Nanobody variants against a Streptomyces oxidoreductase

The target was an oxidoreductase from Streptomyces, possibly a single domain of it: MSYPYELGGEALWDAGYHSGRLYASLARGAAESVGLPTGLTETPHGSCDIDLPTFRAFVQGLYARYSSTSHPVTHGLARGLLVTSLVLLERAGAPLTLKPEHEEALGEEKTAFAHAMGDGEQGRSLG

The starting nanobody, numbered sequentially rather than by an antibody scheme, was: QVQLQESGGGLVQAGGSLRLSCAASGNPFDTRIMGWYRQAPGKEREFVAAIAYDGQTAYADSVKGRFTISRDNAKNTVYLQMNSLKPEDTAVYYCASFRGKYWGQGTQVTVSS

Modelled complex:
């Protein structure tokens, strides 16, 4: 069972049902904190549509919050959501430019998450 | 297989305008998300703009308000209208397909002061 994240009919992440719904819930929670809408809309078919300009601005807000502190608990709570979002933006062809220290700090996790999120080809990837 | 052909680059004075085109041929499912990237000498390639098949767009902060990406799905062609050009916009501009799988050969844009 899957929960695909789609942009313009293109599945950027064919998520496993539990992981996909967890990400959506975490993003909704973070939207209140960063003061921006997520750009993510659950469809009646159990998928999530991405509004690209809104989602990109939301991820910029997540990154700004991450960048504004070095508190280890805050970073730990935020990293999974931020890294997943960065992978989605890269797959949307609209990556963010991060500070060099954050590119270094997040690089391994981003690679691991991209692998776990599959290559974006429908129905064949890890959940 | 997809082939991407850029055109429209050239030399232009600061404050001027230029319109780039990218004609795509081949598998239409590999061209549903398209974008423009650029690379200045000695720098890494950077994102400029992206457009999805349904017309949704995203822009790098450095070009927002000055550049406009658009597409004609009937012609499978993506455009980049560049206004208020600055010397900092000087670069080779590349058209790219979904996830950077296919790239054009690039077109040079030079903005003189």
């Amino acid at each position: 069972m899957s929960y695909p994240y789609e942009l313009g009919g293109e599945a950027l992440w064919d998520a496993g049902y539990h992981s996909g719904r967890l990400y959506a819930s975490l993003a909704r929670g973070a939207a209140e904190s960063v003061g921006l809408p997520t750009g993510l809309t659950e469809t009646p078919h159990g998928s999530c549509d991405i509004d690209l300009p809104t989602f990109r601005a939301f991820v910029q807000g997540l990154y700004a919050r991450y960048s504004s502190t070095s508190h280890p608990v805050t970073h730990g709570l935020a990293r999974g959501l931020l890294v997943t979002s960065l992978v989605l933006l890269e797959r949307a062809g609209a990556p963010l430019t991060l500070k060099p220290e954050h590119e270094e700090a997040l690089g391994e996790e981003k690679t691991a998450f991209a692998h776990a999120m599959g290559d974006g080809e429908q129905g064949r990837s890890l959940g | 297989q997809v082939q991407l052909q850029e055109s429209g680059g050239g030399l232009v004075q600061a404050g001027g305008s230029l319109r780039l085109s990218c004609a795509a041929s081949g598998n239409p499912f590999d061209t549903r998300i398209m974008g423009w990237y650029r690379q200045a000498p000695g720098k890494e390639r950077e994102f400029v703009a992206a457009i999805a098949y349904d017309g949704q767009t995203a822009y790098a902060d450095s070009v927002k308000g000055r550049f406009t990406i658009s597409r004609d799905n009937a012609k499978n062609t993506v455009y980049l209208q560049m206004n208020s050009l600055k010397p900092e916009d000087t670069a080779v501009y590349y058209c790219a397909s979904f996830r950077g799988k296919y790239w054009g050969q690039g077109t040079q844009v030079t903005v003189s002061s």

All structures and binding outcomes here came from a prediction model, and none was measured.

Asp54Val, in the nanobody's CDR2, gave a large predicted loss against the baseline (the best design so far, here the starting one). Asp54 had rested against Gly8 in a target loop, and with valine the model could not place the nanobody reliably. A branched, nonpolar side chain may be a poor neighbor for exposed loop backbone. The mutation was dropped.

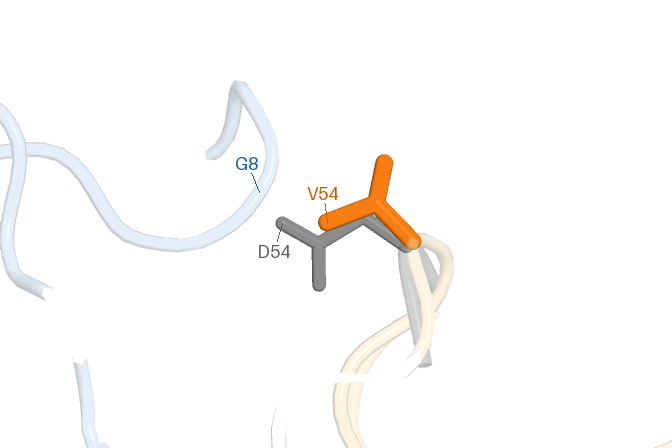
Asp54Val beside target Gly8, with the old side chain in gray, the new one in orange and target residues in blue. Only one of the repeated predictions is pictured each time, with dashes for its possible hydrogen bonds; only those that persist from model to model count as bonds in the text.

With Ala50Tyr and Gln56Val together in CDR2, the modelled interface deteriorated sharply. Ala50 had only grazed target Ala92, Gly93 and Ala94, while Gln56 had hydrogen-bonded to the backbone of target Ile50 and Leu52. The variant had no dependable binding position. Tyrosine may have been too bulky, and valine has no amide for those bonds, but the effects could not be separated. Neither was kept.

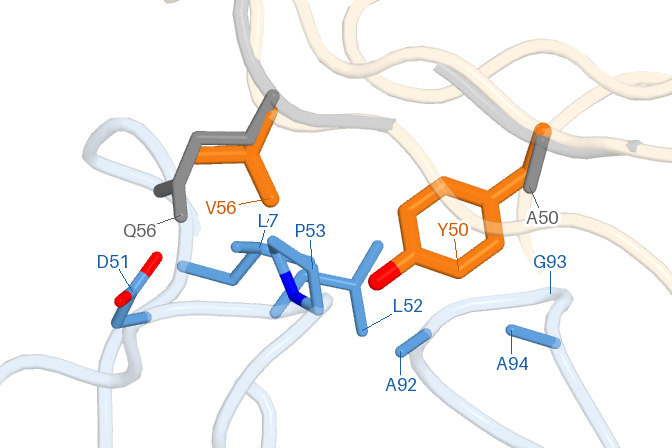
Ala50Tyr and Gln56Val laid onto the baseline pose, near target Leu52 and Ala92 to Ala94.

Gln56Lys alone made the nanobody much less likely to bind, by the model, and was discarded. The bonds to target Ile50 and Leu52 gave way to an uncertain pose. Glutamine's amide can both donate and accept hydrogen bonds, whereas lysine only donates and is longer and charged, so polarity alone was apparently not enough.

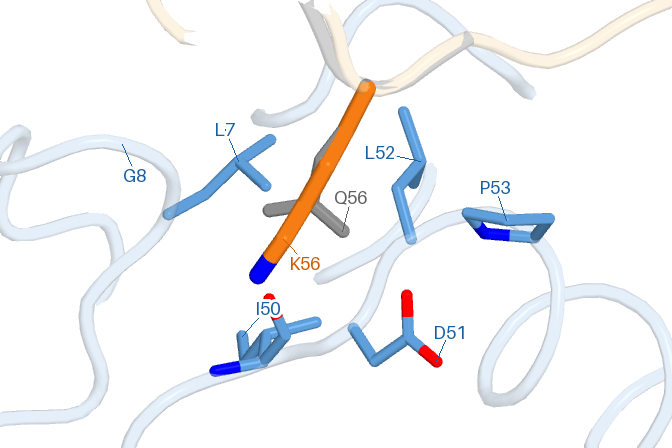
Gln56Lys laid onto the baseline pose, near target Ile50 and Leu52.

Pairing Ile33Val in CDR1 with Phe98Leu in CDR3 brought a large predicted loss. Ile33 had nestled against target Leu7, Glu10 and Ala92, and Phe98 against Glu10 and Leu12. Both replacements were hydrophobic but smaller, and the model no longer settled on a complex. Either or both may have left the interface underfilled, and the baseline stood.

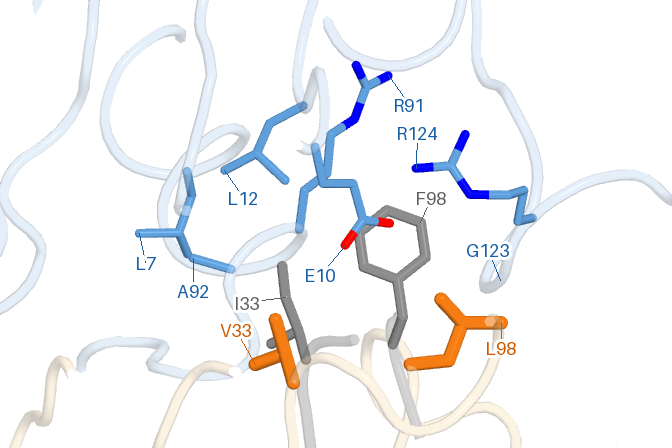
Ile33Val and Phe98Leu with target residues including Leu7, Glu10, Leu12 and Ala92.

Asp54Val combined with Arg99Ala was far less likely to bind, by the model. In CDR3, Arg99 had hydrogen-bonded to the backbone of target Ala11, Leu12, Asp119 and Gly120, and had lain against Gly120 and the similarly charged Arg91. Alanine cannot supply such bonds, and no reliable pose emerged. Since Asp54Val had already had that effect alone, this discarded variant said little about position 99.

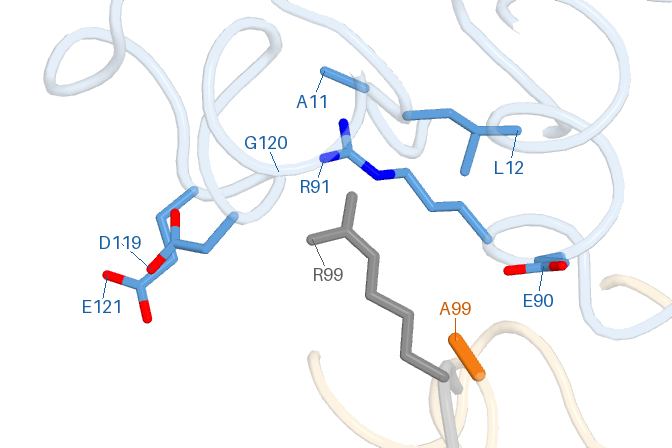
Arg99Ala laid onto the baseline pose, among target Ala11, Leu12, Arg91, Asp119 and Gly120.

Arg99Tyr on its own produced a large predicted loss and was set aside. Tyrosine offered bulk without a positive charge next to target Arg91, yet the nanobody's placement became uncertain. Arginine's guanidinium group can donate hydrogen bonds to several backbone carbonyls at once, which probably outweighed any repulsion and which a tyrosine hydroxyl cannot match.

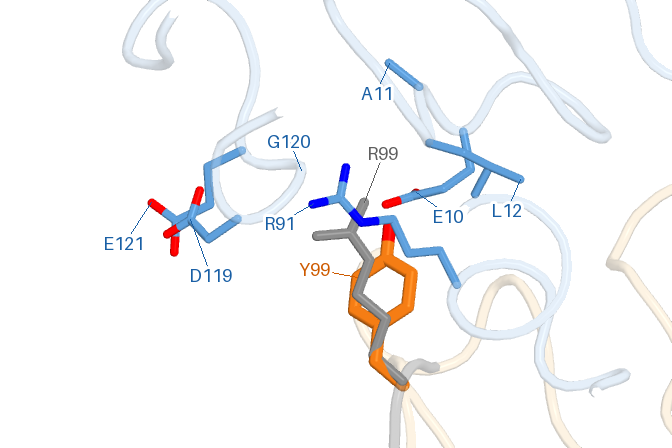
Arg99Tyr laid onto the baseline pose, among target Ala11, Leu12, Arg91, Asp119 and Gly120.

The modelled interface deteriorated with Tyr59Lys in CDR2, so tyrosine stayed. Tyr59 had hydrogen-bonded through its own backbone to Arg56 on a target helix, while Lys59 only brushed that residue. Lysine has the same backbone groups, so the effect was presumably indirect, perhaps through how the ring supported this stretch of the nanobody.

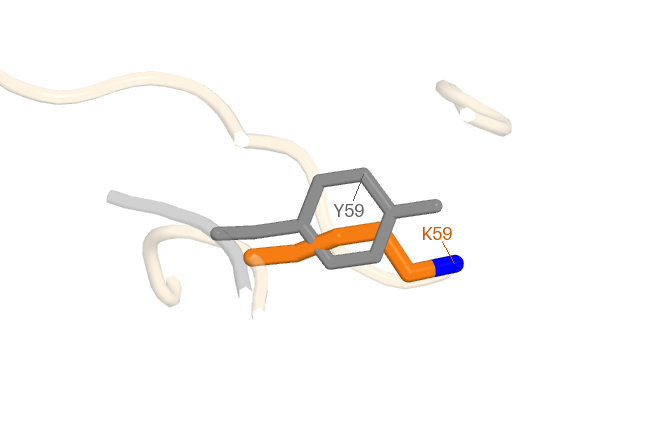
Tyr59Lys, with no target residue close enough to be drawn.

Gln56Ile led to a large predicted loss and was not retained. Isoleucine's side chain cannot bond to the backbone of target Ile50 and Leu52, and the model found no convincing arrangement. Although those target residues are hydrophobic, what they offered position 56 seemed to be their polar main chain.

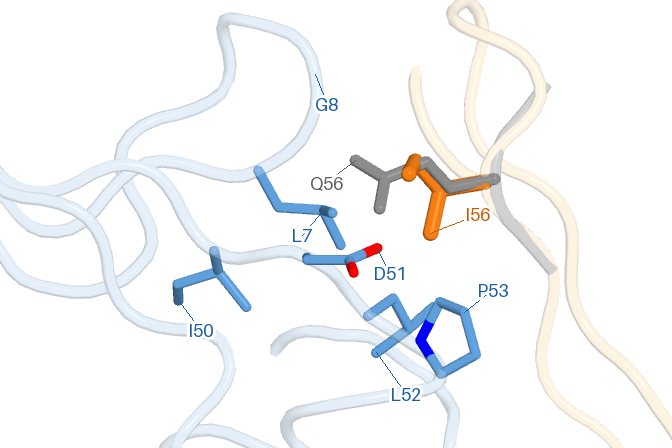
Gln56Ile laid onto the baseline pose, near target Ile50 and Leu52.

After Arg32Met in CDR1, the nanobody was much less likely to bind, by the model, and the baseline was unchanged. Arg32 had made only glancing contact with target Gly8 and Glu10, yet methionine left the whole pose in doubt. Lost attraction to Glu10 may have contributed, but such light contacts did not explain the size of the effect.

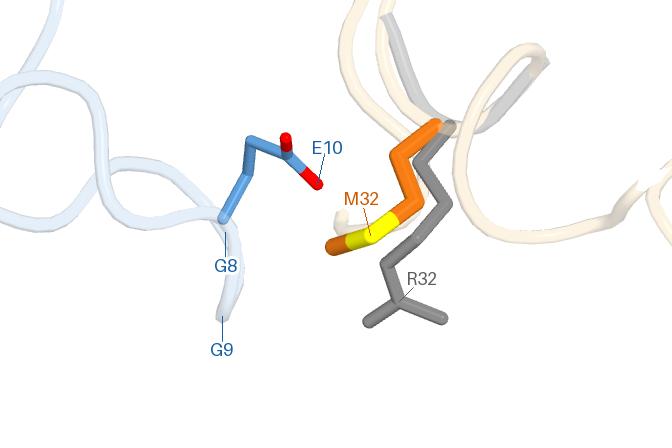
Arg32Met laid onto the baseline pose, near target Gly8, Gly9 and Glu10.

Arg32Gln with Phe98His caused the modelled interface to deteriorate severely. Glutamine removed the positive charge near target Glu10, and histidine put a smaller, more polar ring where phenylalanine had met Glu10 and Leu12. With no trustworthy pose and both changes made at once, neither could be singled out, and both were dropped.

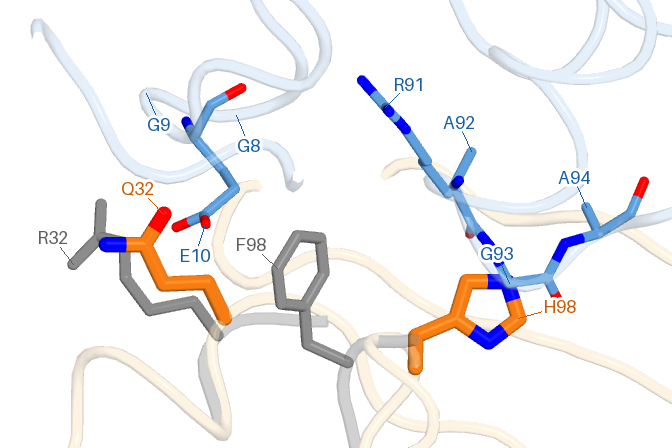
Arg32Gln and Phe98His laid onto the baseline pose, near target Gly8 to Glu10 and Arg91 to Ala94.

A large predicted loss followed Gln56Leu with Thr57Ala, which were also dropped. Thr57 had merely skimmed target Leu52 and Pro53, and the variant could not be placed with confidence. Leucine is close to glutamine in size but cannot make its bonds to target Ile50 and Leu52. That fitted the other replacements of Gln56, though Thr57Ala may have contributed.

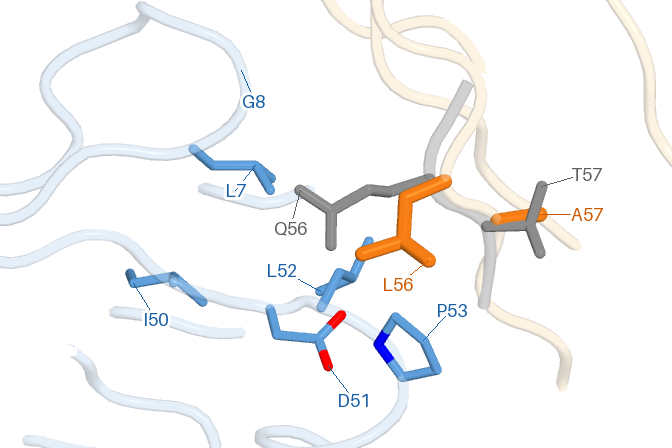
Gln56Leu and Thr57Ala laid onto the baseline pose, near target Ile50 to Pro53.

Tyr59Asp with Arg99Lys was less likely to bind, by the model, and did not replace the baseline. Asp59 preserved the backbone bond to target Arg56. Lys99 stayed against the positive target Arg91 but lost arginine's bonds to Ala11, Leu12, Asp119 and Gly120. Keeping the possible repulsion without those bonds looked a poor trade, although removing the Tyr59 ring could also have mattered.

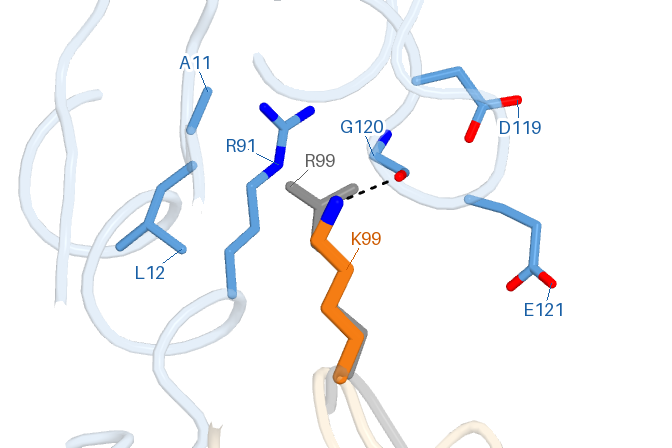
Arg99Lys among target Ala11, Leu12, Arg91, Asp119 and Gly120.

Tyr59Ala gave a predicted loss and was rejected. Where tyrosine had held a backbone bond to target Arg56, alanine left the binding position unresolved. As with lysine, this suggested a supporting role for the ring that the direct contacts did not reveal.

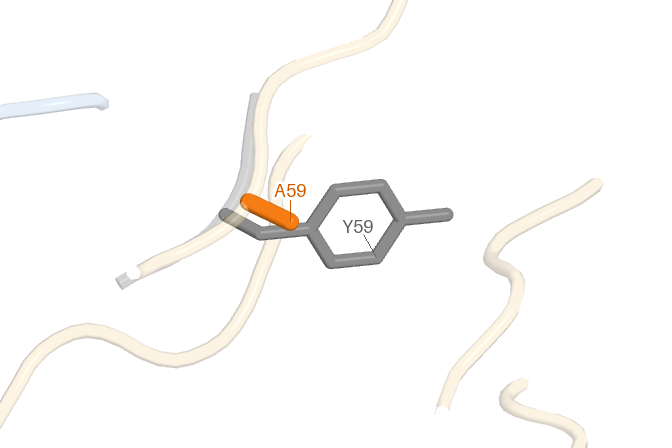
Tyr59Ala, with no target residue near enough to be shown.

With Phe29Ser in CDR1 and Tyr53Asn in CDR2, the modelled interface improved, and this variant became the baseline. Phe29 had grazed target Glu10, whereas Ser29 made no consistent contact. Tyr53 had not engaged the target steadily, and Asn53 lightly met Gly8. Elsewhere, the nanobody's Arg99 lost its bond to the backbone of target Leu12. Smaller polar residues may have let the loops sit more comfortably, but the contacts did not account for the gain, and neither mutation could be credited alone.

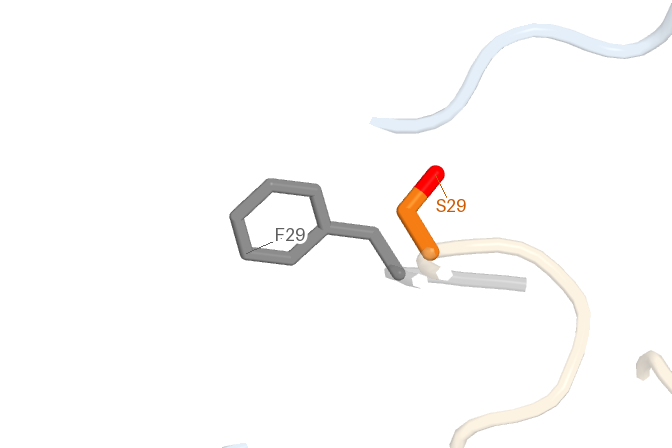
Phe29Ser, with no target residue within drawing range.

Asp30Glu in CDR1 resulted in a predicted loss against this new baseline and was not kept. Both aspartate and glutamate made only marginal contact with target Arg124. Lengthening the acidic side chain thus produced no salt bridge, and the contacts gave no clear reason for the decline.

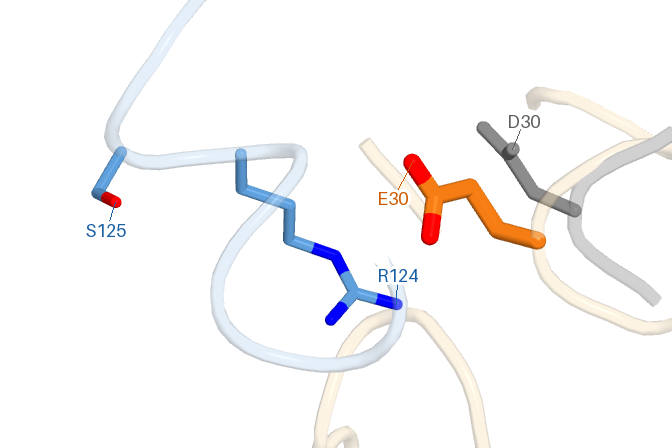
Asp30Glu near target Arg124 and Ser125.

The modelled interface deteriorated greatly when Asp54Tyr was combined with Ala58Gly, and both were discarded. Asp54 had lain against target Gly8 and Ala58 against target Leu52, and the variant had no well-defined pose. Tyrosine may have crowded the target loop, while glycine removed a methyl contact and added flexibility. Either could have been responsible.

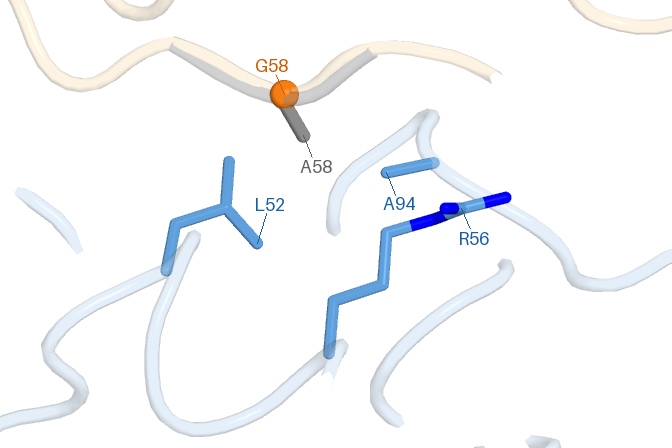
Ala58Gly laid onto the baseline pose, near target Leu52, Arg56 and Ala94.

Ser29Trp with Tyr59Ser was far less likely to bind, by the model, leaving the baseline in place. Trp29 regained only a faint contact with target Glu10, and Ser59 lost the backbone bond to target Arg56, retaining just a light touch. The loss exceeded those of the other Tyr59 variants, so renewed bulk at position 29 may have added to it, though this was not isolated.

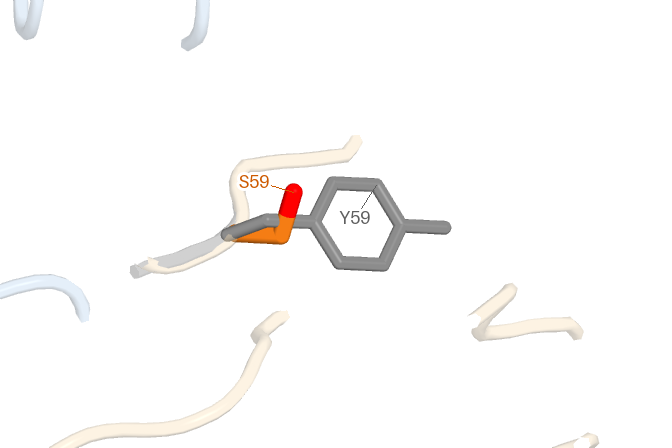
Tyr59Ser, with no target residue close enough to appear.

Asp30Arg yielded a predicted gain and was carried into the baseline. Aspartate had been at the fringe of target Arg124, while arginine just reached target Glu121. The contact was still light, but a long, positive side chain plausibly suited the acidic loop holding Asp119 and Glu121, which would also fit glutamate's poorer showing.

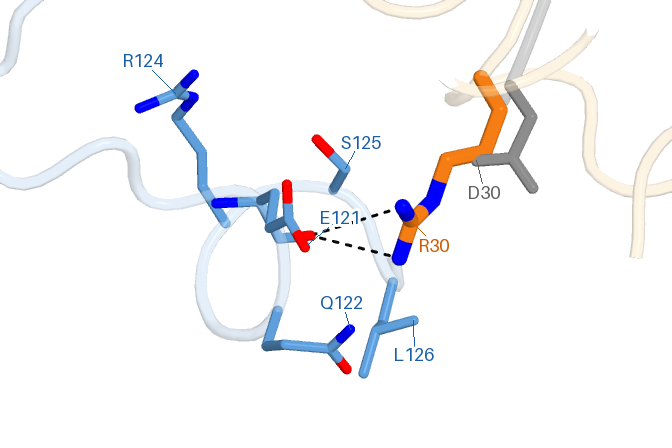
Asp30Arg near target Glu121, Gln122 and Arg124 to Leu126.

Gly100Met in CDR3 made the nanobody more likely to bind, by the model, and was adopted. Glycine had made no lasting contact, whereas methionine lay against target Glu90, Gly93 and Pro95. The nanobody's framework Tyr37 exchanged its packing against Pro95 for Gly93, and its Asn53 settled against target Gly8 with a hydrogen bond to that backbone. The flexible, nonpolar side chain seemed to fill unused space and slightly reseat the nanobody.

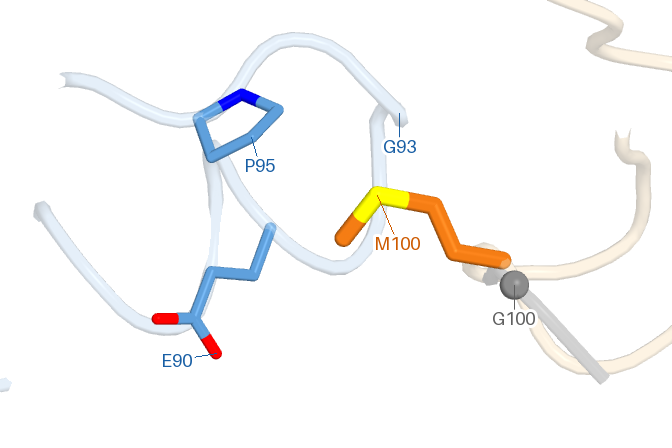
Gly100Met with target Glu90, Gly93 and Pro95.

The best design overall carried Phe29Ser, Asp30Arg, Tyr53Asn and Gly100Met. It showed a large predicted gain over the start and a confidently modelled interface, and its sequence was: QVQLQESGGGLVQAGGSLRLSCAASGNPSRTRIMGWYRQAPGKEREFVAAIANDGQTAYADSVKGRFTISRDNAKNTVYLQMNSLKPEDTAVYYCASFRMKYWGQGTQVTVSS

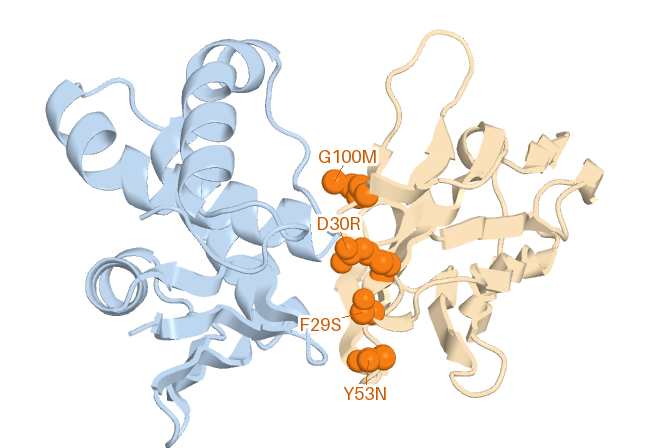
The whole final complex, with the target in pale blue, the nanobody in pale orange and side chains that differ from the start as orange spheres.

For this target, the predictions favored polar side chains that could bond to exposed backbone. In the final model, the nanobody's Gln56 bonded to target Ile50 and Leu52, Arg99 to Ala11, Arg32 to Gly9, Asn53 to Gly8 and Tyr37 to Gly93. They also favored positive residues facing the target's acids, with salt bridges from Arg30 to Glu121, Arg99 to Glu10 and Lys101 to Asp119.

Nonpolar packing carried the rest of the modelled interface. The nanobody's Ile33 and Ala52 met target Leu7, Ala58 met Leu52, Phe47 covered Arg56 and Gly93 to Pro95, and Phe98 lay against Glu10, Gly120 and Glu121. Position 100 did better with methionine than glycine, and small polar residues at 29 and 53 were favored as a pair. Evidence for the other packing positions came only from contacts or combined mutations.

The predictions disfavored hydrophobic residues or lysine in place of Gln56, tyrosine in place of Arg99, and an acidic residue at 30 compared with arginine. They also favored leaving Arg32, Asp54 and Tyr59 alone, because every variant that altered them fared worse, however modest their direct contacts had looked.